Student: The target is a polyketide cyclase from Actinomycetota, possibly one domain of it: MGILAGVTSFEHSDSVVVETTPDALYALVSDVTRTGEWSPICQACWWNDDAEAGRVGATFTGRNVTPDRTWETVSTVTAAEPGREFGWVVAGKVVRWAYTLEPVGDGSTRLTESWHFTPEGIEFFHDKYGDDAEREIAARRDAAHDGIPRTLAAIKRIAES

The starting design is an 82-residue minibinder: SSEFEDNLALAYKILGKLEHALDQIERGEFKGDLDVYEEEIQKLRERIEKYEGPPYLIRILERLADEAEEELEEAREELRRR

Predicted complex (target, then binder):
């Protein structure tokens, strides 16, 4: 058995089955203003222009908090397909995230959260960190590996309550 | 990718380099030249001036450029203290 592409340092994803419809789950996860209810580090998110909220091309800002720092990033929505996919790109091109939704069985939905570096994101980390770039990319993959299941579990609890 | 995304990526590259430089200065390990980042910020502002996007997107880019200038000044102050 070979190593699958999903185990590289540049990407990670995980899934959970949620006992709700794809449309209801989409309405929840596409509302970036609720991100703080499930994200381990994003404390708050807000649309930069409410008139564009939820549409492809809309931008939003996330305030991220860890024990060591607080910082803000701007993201752009790249996919907004109700009941199927909500995706965005962070900091102009660096990392892509997505929620994808697939109906499974009666009334349940498989929610997948995925993360990957773009080629531009890898170049960005090499520009920023030089010789340390691979270590820093690996740290972000490890953070996604730990954070994605926690995020999915929180979304499941909210959606099923 | 759009011209906004290209400018956004450039702004965040500058901010990331400054964040890393400040961290190195605080640890006494910085060996570079902060004036390079001043030149990069100027180039970003020239690109923003030419960008014909919606006003709220221009304001986002200008705020990031302002933040980069503030971080450059913070890095310069910290370097002088070391």
């Amino acid at each position: 058995m070979g190593i699958l592409a999903g185990v590289t340092s540049f990407e990670h994803s995980d899934s959970v089955v949620v006992e709700t419809t794809p449309d209801a789950l989409y309405a929840l996860v596409s509302d970036v203003t609720r991100t703080g209810e499930w994200s381990p580090i994003c404390q708050a998110c807000w649309w930069n222009d409410d008139a564009e909220a939820g549409r492809v091309g809309a931008t939003f800002t996330g305030r991220n908090v860890t024990p060591d720092r607080t910082w803000e990033t701007v993201s752009t929505v790249t996919a907004a397909e109700p009941g199927r996919e909500f995706g965005w790109v962070v900091a102009g091109k660096v990392v892509r995230w997505a929620y994808t939704l697939e109906p499974v069985g009666d009334g349940s939905t498989r929610l997948t959260e995925s993360w990957h570096f773009t080629p531009e994101g890898i170049e960005f980390f090499h520009d920023k960190y030089g010789d340390d770039a691979e270590r820093e990319i690996a740290a972000r993959r490890d953070a996604a590996h730990d954070g994605i299941p926690r995020t999915l579990a929180a979304i499941k609890r909210i959606a099923e309550s | 990718s759009s011209e906004f995304e290209d400018n956004l990526a450039l702004a965040y590259k500058i901010l990331g380099k400054l964040e890393h430089a400040l961290d190195q200065i605080e640890r006494g390990e910085f060996k570079g030249d902060l004036d390079v980042y001043e030149e990069e910020i100027q180039k970003l502002r020239e690109r923003i001036e030419k960008y014909e996007g919606p006003p709220y997107l221009i304001r986002i880019l200008e705020r990031l450029a302002d933040e980069a200038e503030e971080e450059l000044e913070e890095a310069r102050e910290e370097l002088r203290r070391r």

Where do they meet?

Tutor: All structures and binding outcomes here are computed predictions, not measurements. The binder's first helix crosses the target's strand residues Thr59, Val74 and Thr76, its Ala91–Lys93 loop, and a helix bearing Phe124, Asp127 and Lys128. The binder's third helix reaches the target's loop at Asn48 and Asp49. Each candidate is made from, and compared with, the baseline, meaning the best design so far.

Student: What do the substitutions K13L and H20R do to binding?

Tutor: Predicted binding becomes stronger, making this the baseline. On the first helix, Leu13 gives up a salt bridge to target Asp127 but still lies against Phe124. Arg20 adds a salt bridge to target Asp132 and a hydrogen bond to Tyr129's backbone. Arginine's reach and charge may help, though neither substitution is isolated.

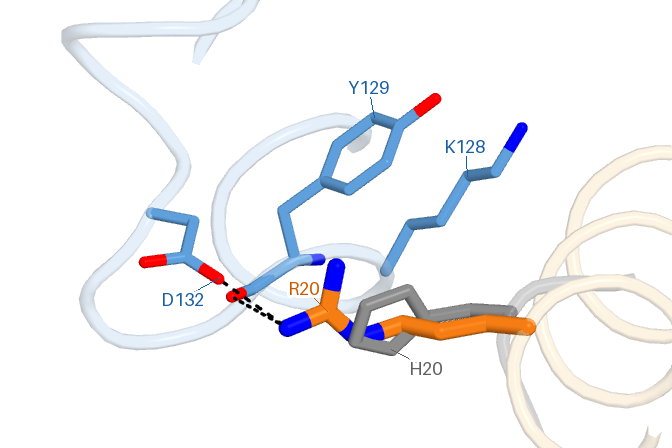
H20R, with the old side chain gray, the new one orange, and target Lys128, Tyr129 and Asp132 blue. These views use one predicted model apiece and draw its polar contacts as dashes; only those that persist from model to model count as bonds in the text.

Student: How would L8W with L13W change engagement?

Tutor: It greatly weakens predicted engagement. Binder Leu8 nestles against target Val74, Ala91 and Gly92, and Leu13 against the target helix. The candidate has no reliable placement, so crowding by two bulky tryptophans is only an inference.

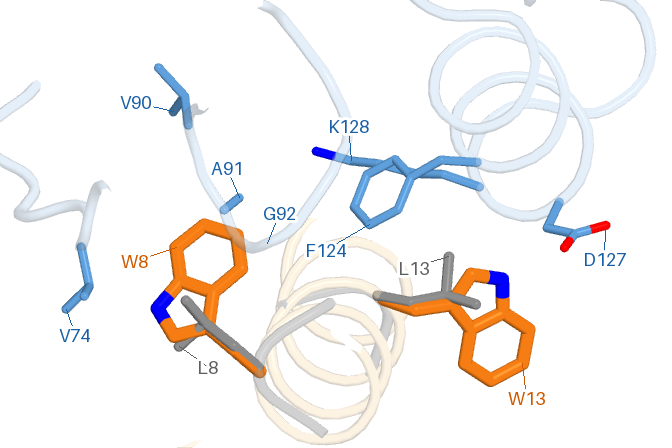
L8W and L13W overlaid on the baseline pose, near target Val74, Ala91 and Phe124.

Student: G16E with Y56T: gain, loss, or wash?

Tutor: A large predicted loss. Binder Gly16 only grazes target Lys128, while Tyr56, on the third helix, rests on the target's Asn48 loop. Glutamate may not fit where glycine does, but no dependable complex emerges to show it.

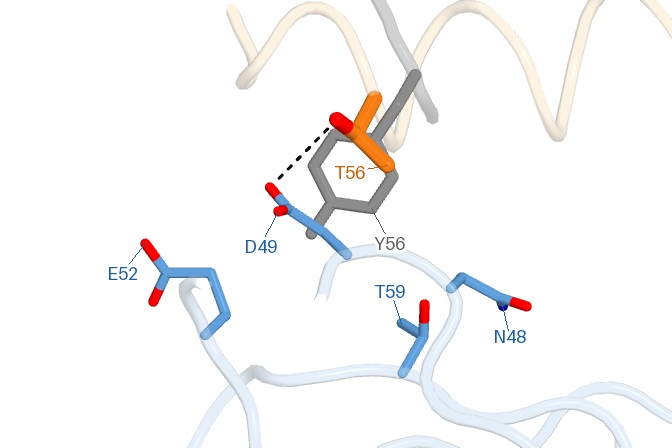
Y56T beside target Asn48, Asp49 and Glu52.

Student: What consequence do A9I and R20P have?

Tutor: Modelled binding becomes weaker. Ile9 adds contacts with target Val94 and Phe124, but Pro20 loses arginine's hold on target Lys128, Tyr129 and Asp132. Proline also tends to disrupt helices, so its costs plausibly outweigh the added packing.

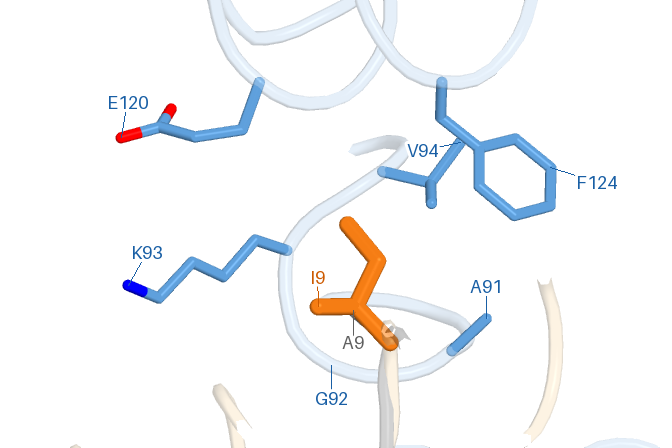
A9I beside target Lys93, Val94 and Phe124.

Student: How does engagement respond to A9I with Y12K?

Tutor: It is predicted to weaken sharply, leaving the binder's position uncertain. Binder Tyr12 hydrogen-bonds to the target's Val74 backbone and touches Ala91 and Phe124. Since Ile9 is accommodated in the previous candidate, suspicion falls on trading that ring for a flexible, charged lysine.

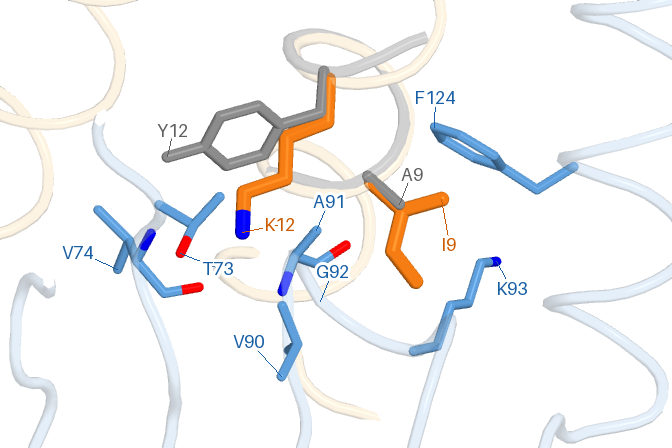
Y12K and A9I overlaid on the baseline pose, near target Val74, Ala91 and Lys93.

Student: Are F4N, A9G and I60L a gain, a loss, or a wash?

Tutor: A heavy computed loss, with no trustworthy arrangement. Binder Phe4, Ala9 and Ile60 touch target Thr59, Lys93 and Asn48, respectively. Asparagine removes a ring, glycine can loosen a helix, and leucine shifts the branching; any could contribute.

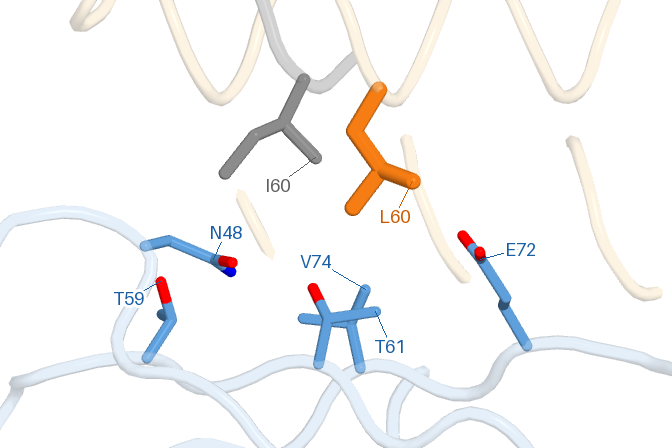
I60L beside target Asn48, Thr59 and Val74.

Student: What happens to binding with K17R and Y56E?

Tutor: Predicted binding becomes much weaker. Arg17 gains a salt bridge to target Asp127, but Glu56 puts a negative charge near target Asp49, probably causing repulsion. Salt bridges from binder Glu19 to target Arg69 and from binder Arg20 to target Asp132 also disappear.

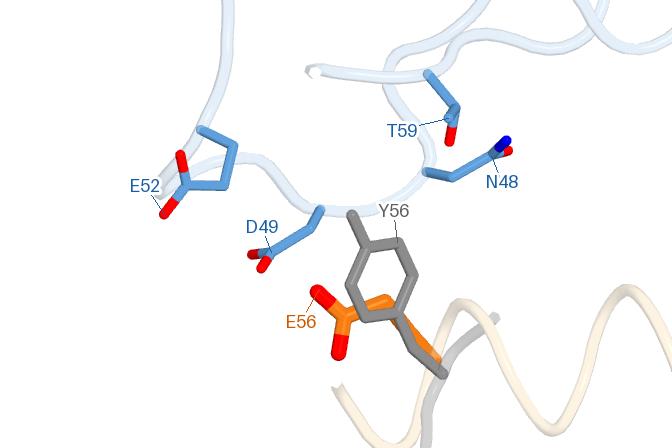
Y56E beside target Asn48, Asp49 and Glu52.

Student: How would R20K with Y56F alter engagement?

Tutor: Modelled engagement weakens greatly. Both look conservative, but lysine lacks the branched, hydrogen-bonding head that Arg20 offers target Tyr129 and Asp132, and phenylalanine removes a hydroxyl near the target's polar Asn48 loop. With no credible docking, the cause stays open.

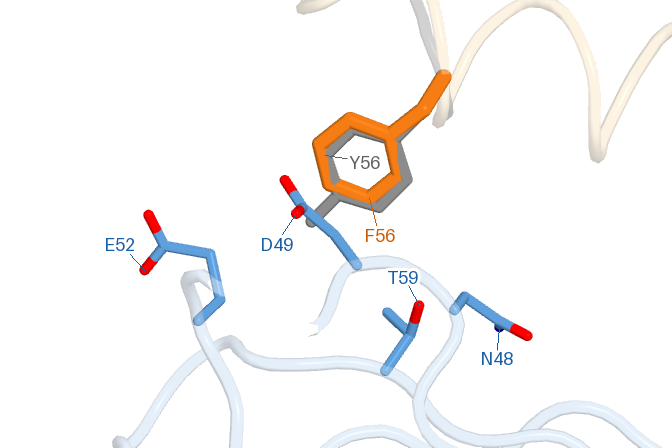
Y56F overlaid on the baseline pose, near target Asn48 and Asp49.

Student: Quick check on E5L with L13K: gain, loss, or wash?

Tutor: A predicted gain, and the new baseline. Binder Glu5 touches only target Gly92, whereas Leu5 also covers Thr76 and Val89, a strand patch that seems to suit a nonpolar side chain. Restoring Lys13 recovers the salt bridge to target Asp127. Either or both may be responsible.

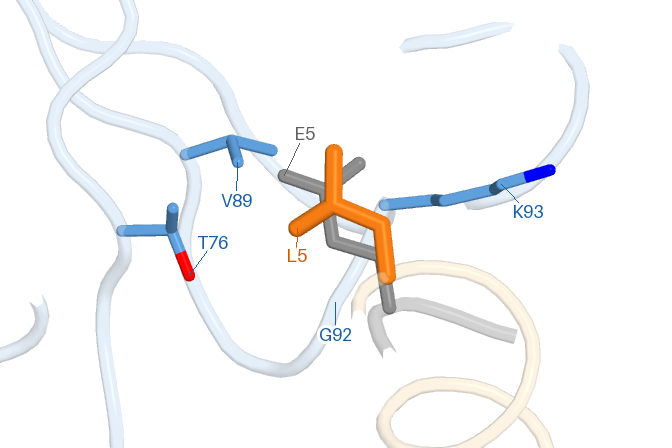
E5L beside target Thr76, Val89 and Gly92.

Student: What do A9E, Y12N and I60P do to binding?

Tutor: Expected binding becomes far weaker, with no settled complex. Glu9 brings charge toward the target's Gly92 loop, Asn12 is probably too short to replace tyrosine against target Val74, and Pro60 may distort the binder's third helix.

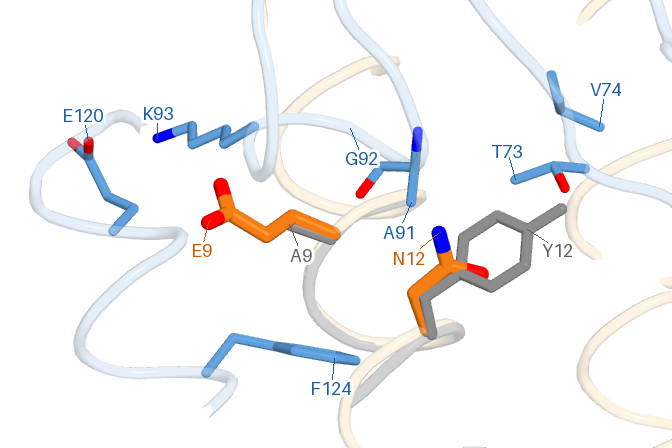
Y12N and A9E overlaid on the baseline pose, near target Val74, Gly92 and Lys93.

Student: How would F4L, K13T and E19F change engagement?

Tutor: They severely weaken predicted engagement, and the binder cannot be placed reliably. Lys13 pairs with target Asp127, and Glu19 with target Arg69 and Lys128. Removing both charges may be costly, though the ring against target Thr59 goes too.

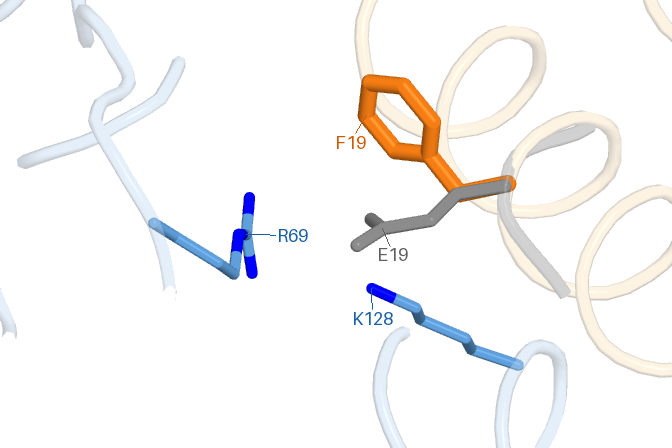
E19F overlaid on the baseline pose, near target Arg69 and Lys128.

Student: F4Y with Y56T: gain, loss, or wash?

Tutor: A large modelled loss, without a clear binding geometry. Binder position 4, beside target Thr59, acquires a hydroxyl, while position 56 loses the ring lying against target Asn48, Asp49 and Glu52. Those contacts don't establish which matters more.

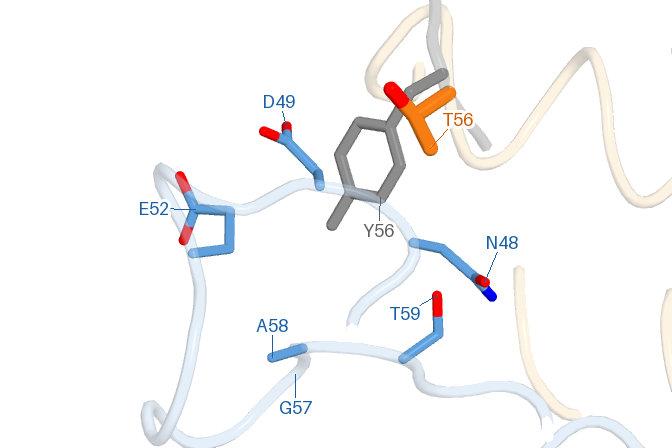
Y56T beside target Asn48, Asp49 and Glu52.

Student: What consequence do Y12V and R20Y have?

Tutor: Predicted binding becomes much weaker. Valine cannot reproduce Tyr12's hydrogen bond to target Val74, and tyrosine may miss Arg20's bonds to the target backbone at Lys128 and Tyr129. This is inferred from the baseline, since the candidate's placement is doubtful.

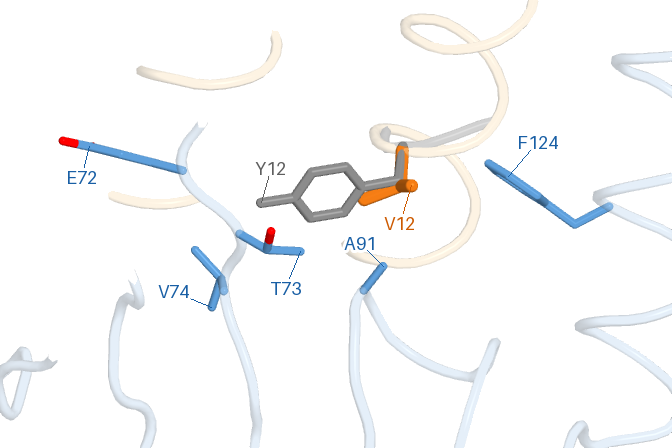
Y12V overlaid on the baseline pose, near target Thr73, Val74 and Ala91.

Student: How does engagement respond to L8E, Y12L and L79Y?

Tutor: Computed engagement falls steeply. Glu8 hydrogen-bonds to the target's Gly92 backbone, but both Glu8 and Leu12 lose touch with target Val74, and neighboring packing thins. Giving up that strand contact probably hurts. Binder position 79, on the third helix, makes no consistent target contact either way.

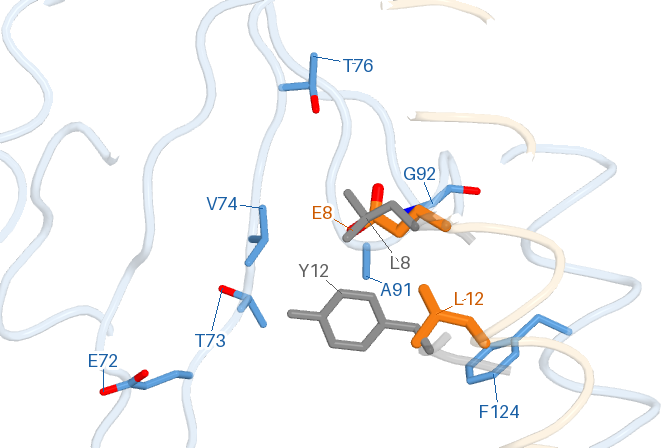
L8E and Y12L beside target Val74, Ala91 and Gly92.

Student: Are F4Y, L5K and E19D a gain, a loss, or a wash?

Tutor: A large predicted loss, with the complex unresolved. Lys5 puts charge where leucine covers target Val89, and the shorter Asp19 may not reach target Arg69 and Lys128. F4Y appears in a second poor candidate, but never alone.

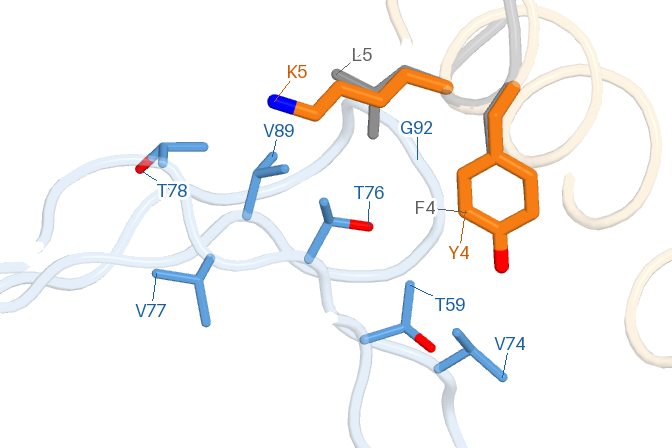
L5K and F4Y overlaid on the baseline pose, near target Thr59, Thr76 and Val89.

Student: What happens to binding with Y12W and R20Y?

Tutor: Modelled binding becomes far weaker, with no convincing fit. Tryptophan is aromatic but bulkier and lacks tyrosine's hydroxyl, so it may not suit the site by target Val74. Losing binder Arg20's hydrogen bonds could also account for the result.

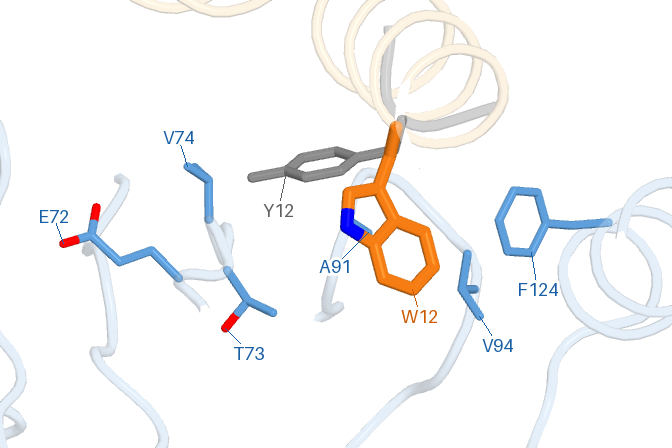
Y12W beside target Thr73, Val74 and Phe124.

Student: How would A9Y, Y56T and L57K change engagement?

Tutor: They greatly strengthen predicted engagement, and all three enter the baseline. Binder Ala9 touches only target Gly92 and Lys93. Tyr9 extends to target Val94 and Glu120, hydrogen-bonding to Glu120's backbone and to Glu123, so its ring and polar tip appear to use space that alanine leaves empty.

On the third helix, Lys57 keeps leucine's contact with target Thr59 and adds a hydrogen bond to Gly57's backbone. Thr56 retains target Asn48 and Asp49 but loses Glu52. Y56T also occurs in two very poor candidates, which suggests the benefit comes from Tyr9, Lys57 or both.

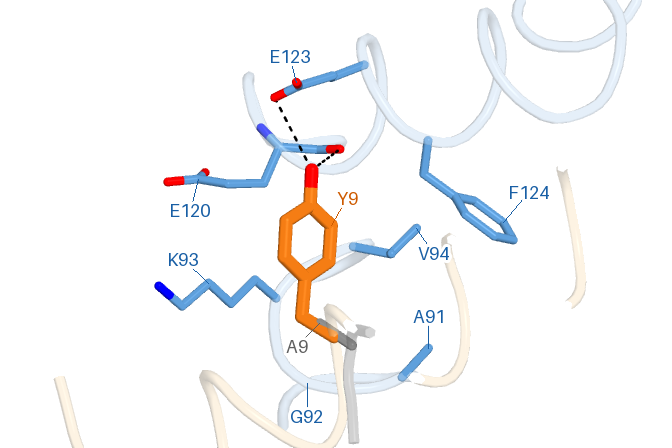
A9Y beside target Val94, Glu120 and Glu123.

Student: F4N with Y12V: gain, loss, or wash?

Tutor: A predicted loss, so the baseline stands. Asn4 only brushes target Thr59, where phenylalanine sits against it. Val12 touches target Ala91 and Phe124 but lacks the bond to Val74, and binder Leu8 slips off target Ala91. Losing either ring could explain this.

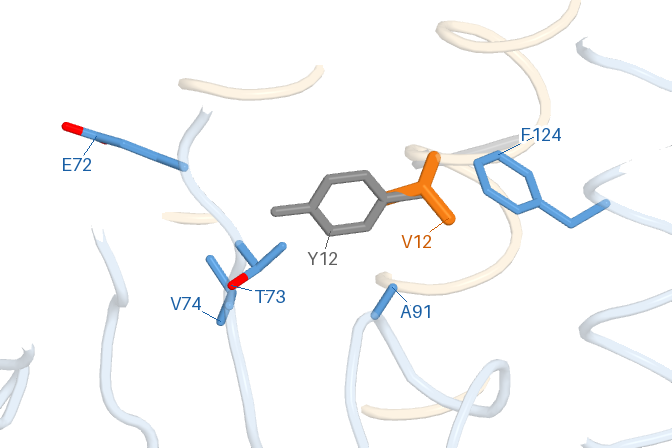
Y12V beside target Val74, Ala91 and Phe124.

Student: Which design comes out best overall?

Tutor: The one carrying E5L, A9Y, H20R, Y56T and L57K, with a confidently modelled interface and far better predicted binding than the start: SSEFLDNLYLAYKILGKLERALDQIERGEFKGDLDVYEEEIQKLRERIEKYEGPPTKIRILERLADEAEEELEEAREELRRR

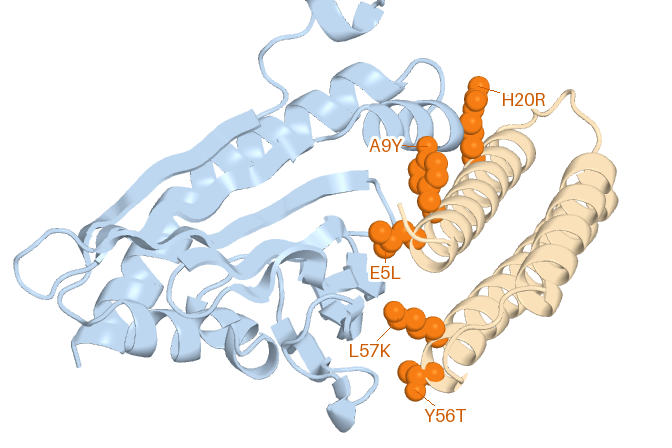
The final complex, with the target pale blue, the binder pale orange, and side chains differing from the start as orange spheres.

Student: What does this target want from a binder?

Tutor: The predictions favor a first helix that starts with nonpolar contacts: Phe4 on target Thr59, Leu5 on Thr76 and Val89, and Leu8 on Val74 and Ala91. Next come tyrosines that both pack and hydrogen-bond, Tyr9 toward target Glu120 and Glu123, and Tyr12 toward the target's Val74 backbone. Farther along they favor long, charged side chains: Lys13 facing target Glu123 and Asp127, Glu19 pairing with target Lys128, and Arg20, which ends up resting against target Lys128 and Gly130 without its earlier salt bridge. On the third helix, Thr56, Lys57 and nonpolar Ile60 cover the target's Asn48 loop and nearby strands.

They disfavor candidates that replace binder Tyr12, put tryptophan or glutamate at position 8, place an acid beside target Asp49, or insert proline into these helices. Because the substitutions come in groups, each single-position preference remains an inference.